# Mutating a nanobody against a Sphingomonadales anti-sigma factor antagonist

The starting design is a nanobody that rests all three CDR loops against an anti-sigma factor antagonist from Sphingomonadales. Every structure and outcome here is computed, and none has been checked by experiment.

Target: MSDPNLIRVEHPRLDAAIAPAFKDEVTTRVAQGERRVLLDLSAVQFMDSTGLGVLVSLLKRMGGDGRIAVIGAGPAVLKLLQLTRLDTLFAICGSEDEARDALRG

Starting nanobody: QVQLVESGGGLVQPGRSLRLSCAASGYKSPIFRAAWYRQAPGKQRELVASILIDGLLYYADSVKGRFTISRDNGKNTVYLQMNSLKPEDTAVYYCNVGSYRYWGQGTQVTVSS

Predicted complex (target, then binder):
């Protein structure tokens, strides 16, 4: 089983100003049909609906068998994920090892 | 192997309370997300409540103020306290841990005179 595609997000804010560049970055790094992405959000201090829209688009691009696991989500990001119910779609994990385990299924 | 076992369902009269429990045996990590879903006959499964590791809570509007999700940090056990039950709360209730990862088999809750 191949390792998931690890994306370390280096933007402290995922908002409308950054969303186009962030979308280009993830589209370049995640091939159409790639099924497993590990997303490291530890550098992200703020995210709004535009930033979340990029993550939703990524999941859709991966197809119905696609899975995303998230590590490093801080309090503000966790709150947004829960308010939008995206916490139902992403496995929220405490470590890279836990996230890789979640993506093996 | 991870297994989720729900308990505490049953038949109750409107206005009464039930407490659902979900034991996550074999789960080795701290639970980062736990949730209760329900599915009534002929309807889609819906999220009822969730709790994140940092204590953030979510409740569906239809249960807010009546239901409380909680967990026992030392036992990998998740609870749903259901107060002031109504006939529309009748459903199979499912425990969910790890978002898309683990689901219980469900426990029936029936609220009827």
């Amino acid at each position: 089983m191949s390792d998931p595609n690890l994306i370390r997000v280096e933007h402290p804010r995922l908002d409308a100003a950054i969303a186009p560049a962030f979308k280009d970055e993830v589209t370049t790094r995640v091939a159409q049909g790639e099924r497993r992405v590990l997303l490291d959000l530890s550098a992200v201090q703020f995210m709004d609906s535009t930033g979340l829209g990029v993550l939703v688009s990524l999941l859709k691009r991966m197809g119905g068998d696609g899975r995303i696991a998230v590590i490093g989500a801080g309090p503000a990001v966790l709150k947004l994920l829960q308010l939008t119910r995206l916490d139902t779609l992403f496995a929220i994990c405490g470590s890279e090892d836990e996230a890789r385990d979640a993506l093996r299924g | 192997q991870v297994q989720l076992v729900e308990s505490g369902g049953g038949l109750v009269q409107p206005g009464r309370s039930l407490r659902l429990s979900c034991a996550a045996s074999g789960y080795k990590s701290p639970i980062f997300r736990a949730a209760w879903y329900r599915q009534a006959p002929g309807k889609q499964r819906e999220l009822v409540a969730s709790i994140l590791i940092d204590g953030l809570l979510y409740y569906a509007d239809s249960v807010k103020g009546r239901f409380t999700i909680s967990r026992d940090n030392g036992k990998n056990t998740v609870y749903l306290q259901m107060n002031s039950l109504k006939p529309e709360d009748t459903a199979v209730y499912y425990c969910n841990v790890g978002s898309y990862r683990y689901w219980g088999q469900g426990t029936q809750v029936t609220v009827s005179s």

Numbering runs sequentially along each chain, with no antibody scheme. In CDR1, Phe32 lies on target residues 92–94 and Arg33 pairs with the target's Asp87. CDR2 gathers around target Gln82, while CDR3 follows target residues 87–91 and reaches its Asp101. Mutations are always in the nanobody, and each variant is compared with the baseline, the best design so far.

## Arg101Ser

Arg101 in CDR3 forms a salt bridge with target Asp101 and packs against the neighbouring Ala102. With serine, predicted affinity falls sharply. No reliable binding mode emerges, probably because serine has neither the charge nor the reach for that bridge.

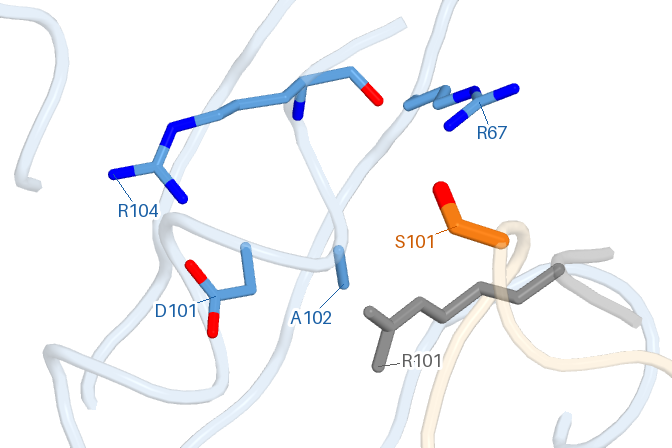
Arg101Ser, with the old side chain gray, the new one orange, and target Arg67, Asp101, Ala102 and Arg104 blue. In every panel, a dashed line is a polar contact in that particular model; the text counts only contacts that most of the models share.

## Ser50Arg and Arg101Lys

Ser50 in CDR2 hydrogen-bonds to target Gln82, and here it changes along with the salt-bridging Arg101. The variant comes out far behind in the prediction, without a convincing complex. Arginine may crowd position 50, or lysine may be a poor substitute at 101.

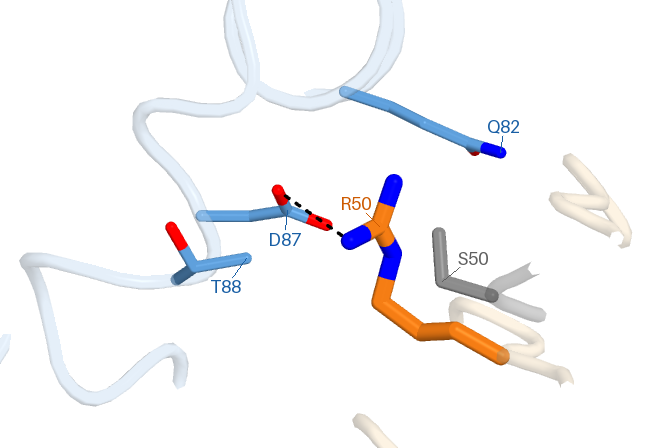
Ser50Arg near target Gln82, Asp87 and Thr88.

## Gly98Leu

Gly98 in CDR3 only grazes target Ala91. Leucine here is greatly inferior by the score, and its placement is uncertain. The loop may need glycine's small size or backbone freedom.

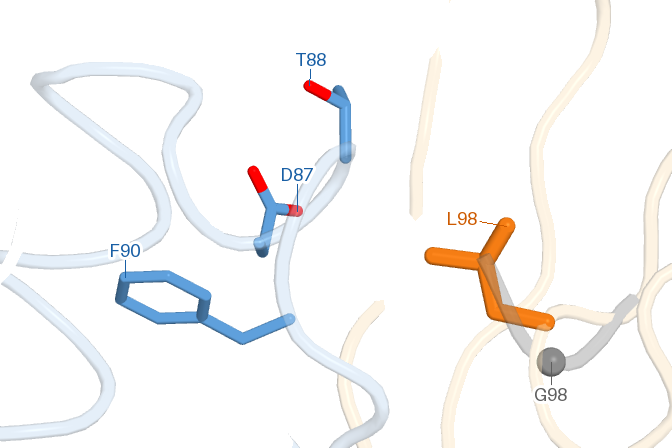
Gly98Leu overlaid on the earlier pose, with target Asp87, Thr88 and Phe90.

## Tyr27Ile and Ser99Thr

Tyr27 in CDR1 brushes target Glu98. Ser99 in CDR3 hydrogen-bonds to the backbone of target Asp87 and Phe90 and leans on Thr88. Predicted affinity falls steeply, and the model cannot settle on a pose. Threonine's branch might fit badly against that backbone, though Ile27 could also be responsible.

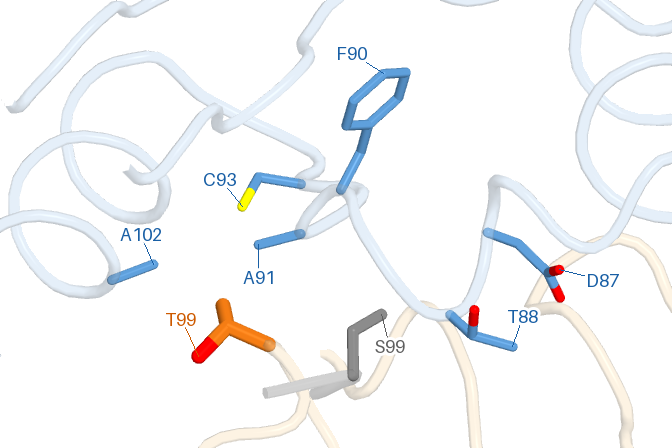
Ser99Thr overlaid on the earlier pose, with target Asp87, Thr88, Phe90 and Ala91.

## Tyr27Thr and Arg33Phe

Tyr27's light contact is altered together with Arg33, which packs on target Asp87 and Thr88 and binds Asp87 through both charge and a backbone hydrogen bond. This pair lands well behind in the prediction, with no dependable pose. Losing the salt bridge is a plausible cause, but it is not isolated.

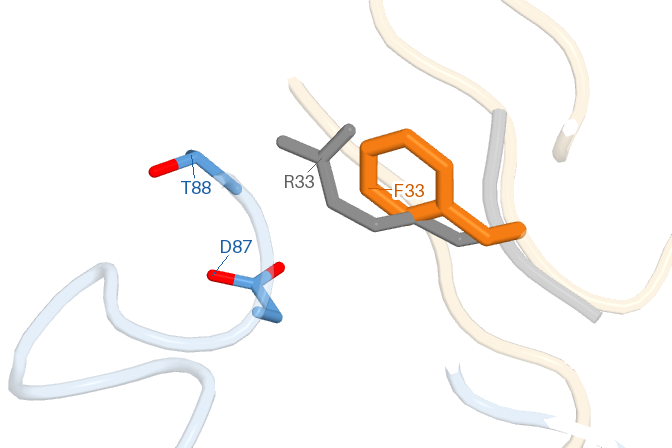
Arg33Phe overlaid on the earlier pose, beside target Asp87 and Thr88.

## Ser29His

Ser29 in CDR1 makes only glancing contact with target Glu98. With histidine, predicted affinity rises greatly, and this becomes the baseline.

His29 packs against the target's Asp97 and Glu98 and hydrogen-bonds to its Asp101. A larger polar side chain seems to suit this acidic helix, reaching partners that serine cannot. Phe32 also gains target Leu78, while Leu57 and Tyr100 each lose a hydrogen bond.

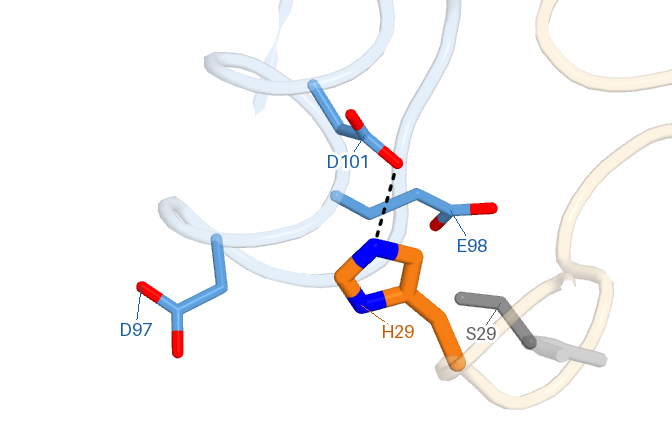
Ser29His with target Asp97, Glu98 and Asp101.

## Tyr27Phe and Ser99Lys

Tyr27 now packs against and hydrogen-bonds to target Glu98, while Ser99 rests on target Ala91. The double mutant is superior by the score, so both mutations carry forward.

Phe27 gives up the Glu98 contacts and just skims target Asp101. Lys99 lies along target residues 88–91 and hydrogen-bonds to the Thr88 backbone. Phe32 gains a backbone hydrogen bond to target Glu98, while CDR2 loosens its hold on Gln82. Lysine's long, flexible chain may explain the gain, though neither mutation is tested alone.

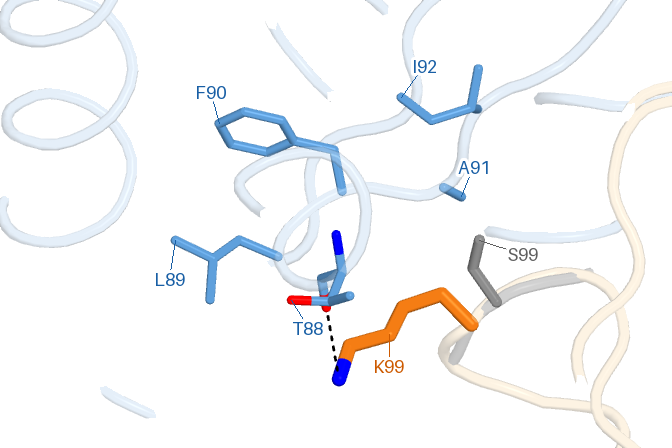
Ser99Lys with target Thr88, Leu89, Phe90, Ala91 and Ile92.

## Arg101Tyr

Arg101 now binds both the side chain and backbone of target Asp101 and packs on Ala102 and Arg104, despite the latter's like charge. Tyrosine puts the variant far behind in the prediction, with no trustworthy pose. The salt bridge apparently matters more than relieving any repulsion.

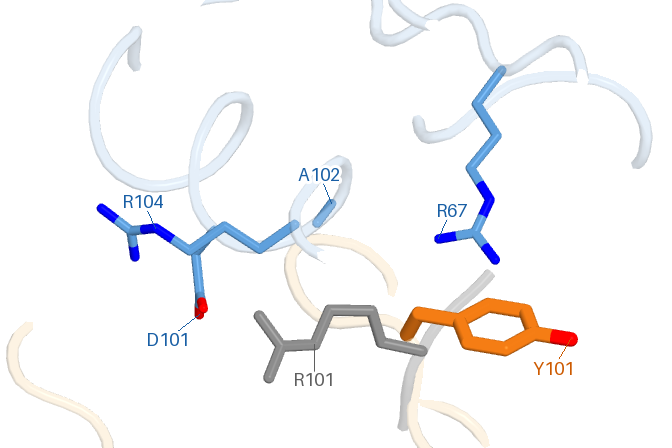
Arg101Tyr overlaid on the earlier pose, with target Arg67, Asp101, Ala102 and Arg104.

## Phe32Trp and Lys99His

Phe32 sits against target Leu78, Ile92, Cys93 and Gly94, and Lys99 covers the adjoining stretch, 88–91. Changing both makes predicted affinity fall heavily, and the docking becomes unreliable. Tryptophan may be too bulky, or histidine too short and rigid.

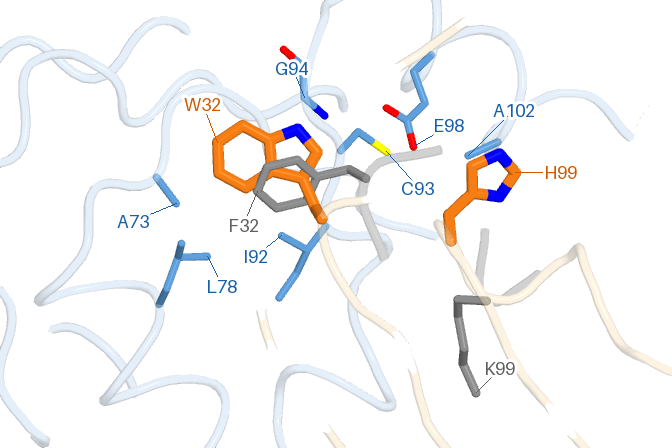
Phe32Trp and Lys99His, with target residues including Leu78, Ile92, Cys93 and Gly94.

## His29Phe and Leu52Phe

His29 packs on target Glu98 and Asp101, hydrogen-bonding to the latter, and Leu52 in CDR2 touches target Leu78. By the score, the two phenylalanines are much inferior. No clear pose results. Phe29 cannot supply histidine's hydrogen bond, although crowding at 52 could also contribute.

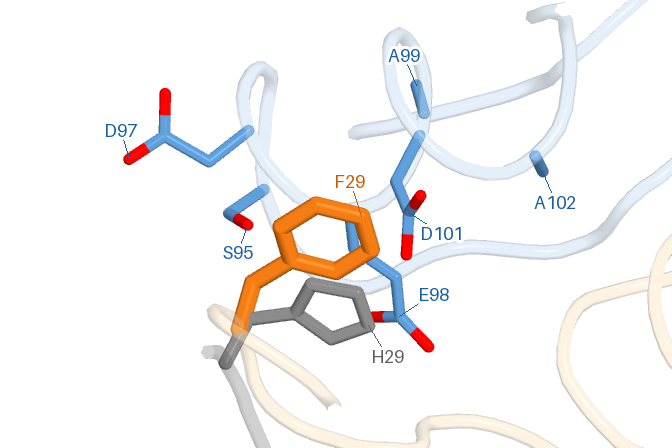
His29Phe overlaid on the earlier pose, with target Asp97, Glu98 and Asp101.

## Lys99Ile

This time Lys99, with its packing and its hydrogen bond to target Thr88, changes alone. Predicted affinity falls a long way, leaving no credible complex. Since serine is tolerated here, isoleucine's branched, wholly nonpolar side chain is a likelier problem than lost charge alone.

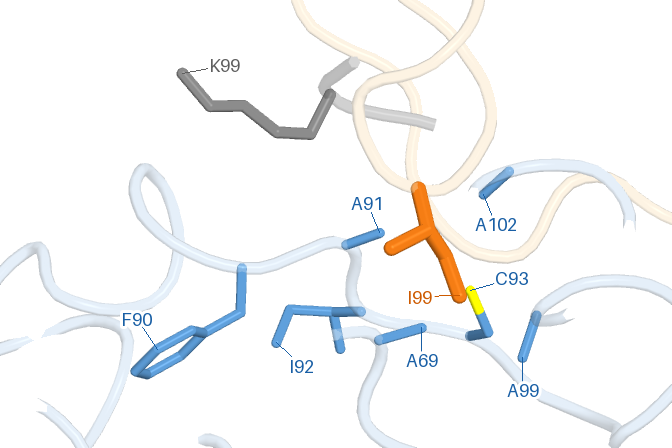
Lys99Ile overlaid on the earlier pose, with target Phe90, Ala91, Ile92 and Cys93.

## His29Ser

This reversion removes the ring that meets target Glu98 and Asp101. It comes out far behind in the prediction. Ser29 again only grazes Glu98, which suggests that histidine's contacts still matter alongside the later mutations.

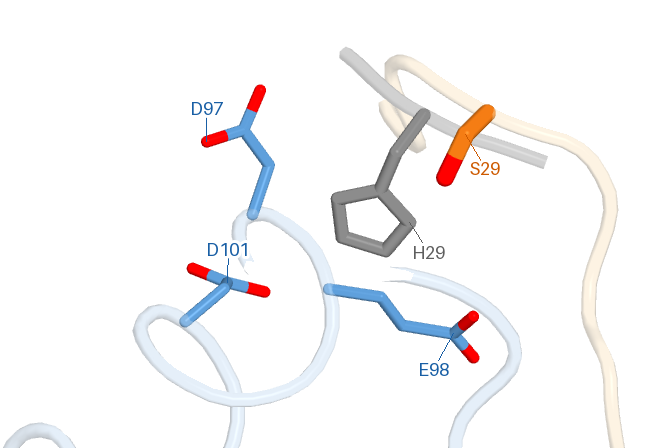
His29Ser with target Asp97, Glu98 and Asp101.

## Phe32Leu

Phe32 spans target Leu78 and residues 92–94. Leucine proves far inferior by the score and yields no well-defined pose. Hydrophobicity alone seems insufficient, and the patch may need a flat ring of phenylalanine's size.

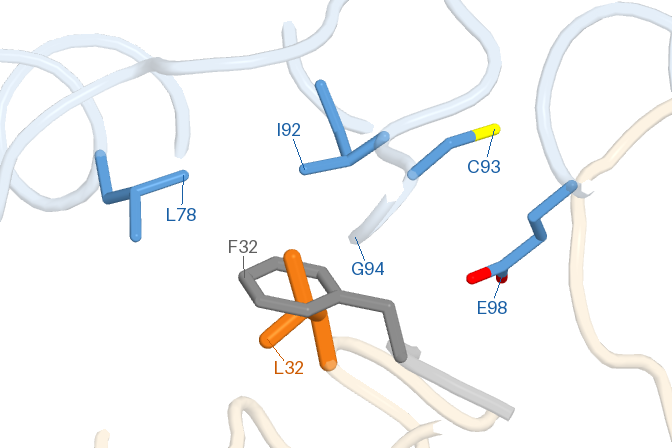
Phe32Leu with target Leu78, Ile92, Cys93, Gly94 and Glu98.

## Arg33Lys and Tyr58Glu

Arg33 bridges to target Asp87 and packs on Ile92. Tyr58 in CDR2 touches target Gln82 and hydrogen-bonds to Arg85. Predicted affinity rises, making this the new baseline.

Lys33 keeps the salt bridge and the Ile92 contact. Glu58 still touches Gln82 but sits near the like-charged Asp87, so its own contacts do not explain the gain. The benefit may be indirect: framework Asp61 now forms a salt bridge with target Arg85, and Tyr100 reaches target Leu103. Neither mutation can be credited separately.

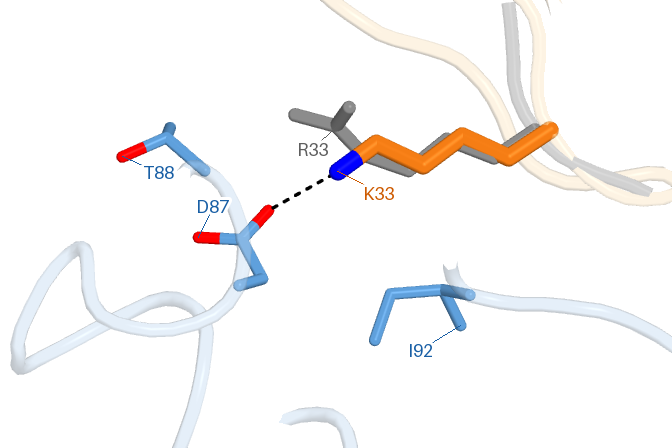
Arg33Lys with target Asp87, Thr88 and Ile92.

## Glu58Lys and Lys99Phe

Glu58 lies near target Gln82 and Asp87, while Lys99 contacts target Thr88, Phe90 and Ala91. The pair finishes far behind in the prediction, with its pose unresolved. Lys58 might be repelled by target Arg85, or Phe99 may fit poorly, as isoleucine seems to.

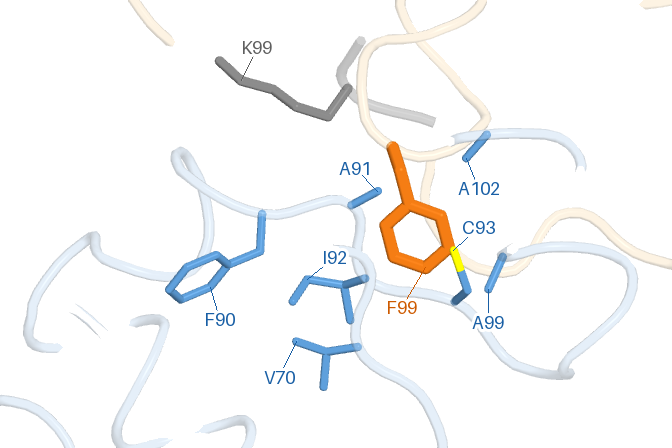
Lys99Phe overlaid on the earlier pose, with target Phe90, Ala91, Ile92 and Cys93.

## Lys33Asn

Lys33 pairs with target Asp87 and leans on Ile92. With asparagine, predicted affinity falls drastically and no firm pose remains. A short, neutral side chain presumably cannot replace the bridge that both arginine and lysine make.

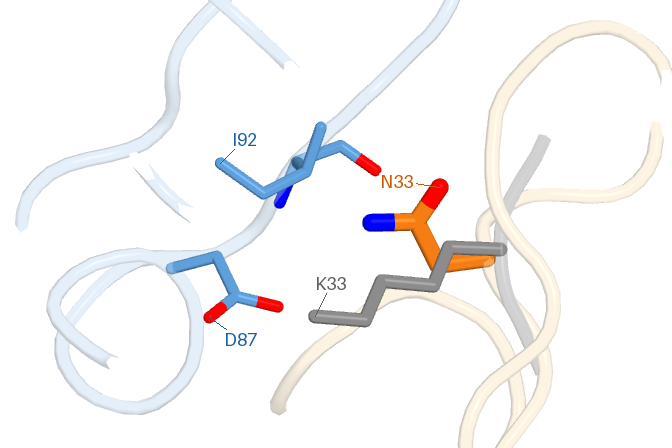
Lys33Asn overlaid on the earlier pose, with target Asp87 and Ile92.

## What this target wants

The best design carries Tyr27Phe, Ser29His, Arg33Lys, Tyr58Glu and Ser99Lys. It comes out far ahead of the start in the prediction, and its interface is modelled with confidence.

Final nanobody: QVQLVESGGGLVQPGRSLRLSCAASGFKHPIFKAAWYRQAPGKQRELVASILIDGLLEYADSVKGRFTISRDNGKNTVYLQMNSLKPEDTAVYYCNVGKYRYWGQGTQVTVSS

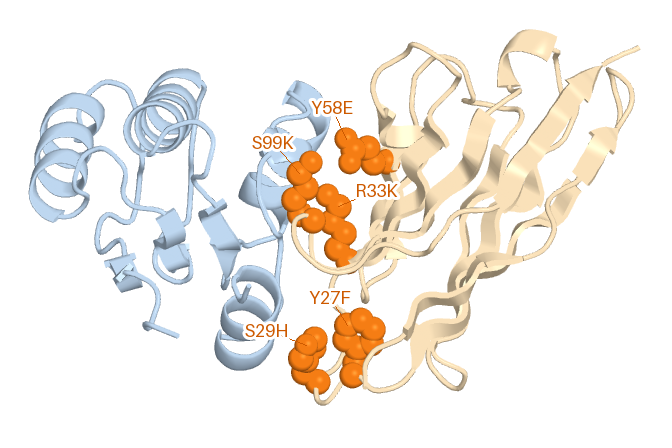
The final complex, with the target pale blue, the nanobody pale orange and the mutated side chains as orange spheres.

The predictions favor complementing two acidic sites on the target. Its Asp87 takes a long, positive side chain at nanobody position 33, while its Asp101 takes Arg101 and a hydrogen bond from His29, the best-supported single gain. Between those sites, the predictions favor Phe32 on the target's Leu78 and residues 92–94, and a flexible lysine at 99 along its residues 88–91. Tyr100 and the Asp61 salt bridge also contribute contacts, but neither position is mutated.

The predictions argue against neutral residues at 33 or 101, serine at 29, leucine at 32 or 98, and isoleucine at 99. Other branched or ring-bearing residues at 99, tryptophan at 32, lysine at 101 and larger residues at 50 or 52 also look risky, though they appear only in double mutants.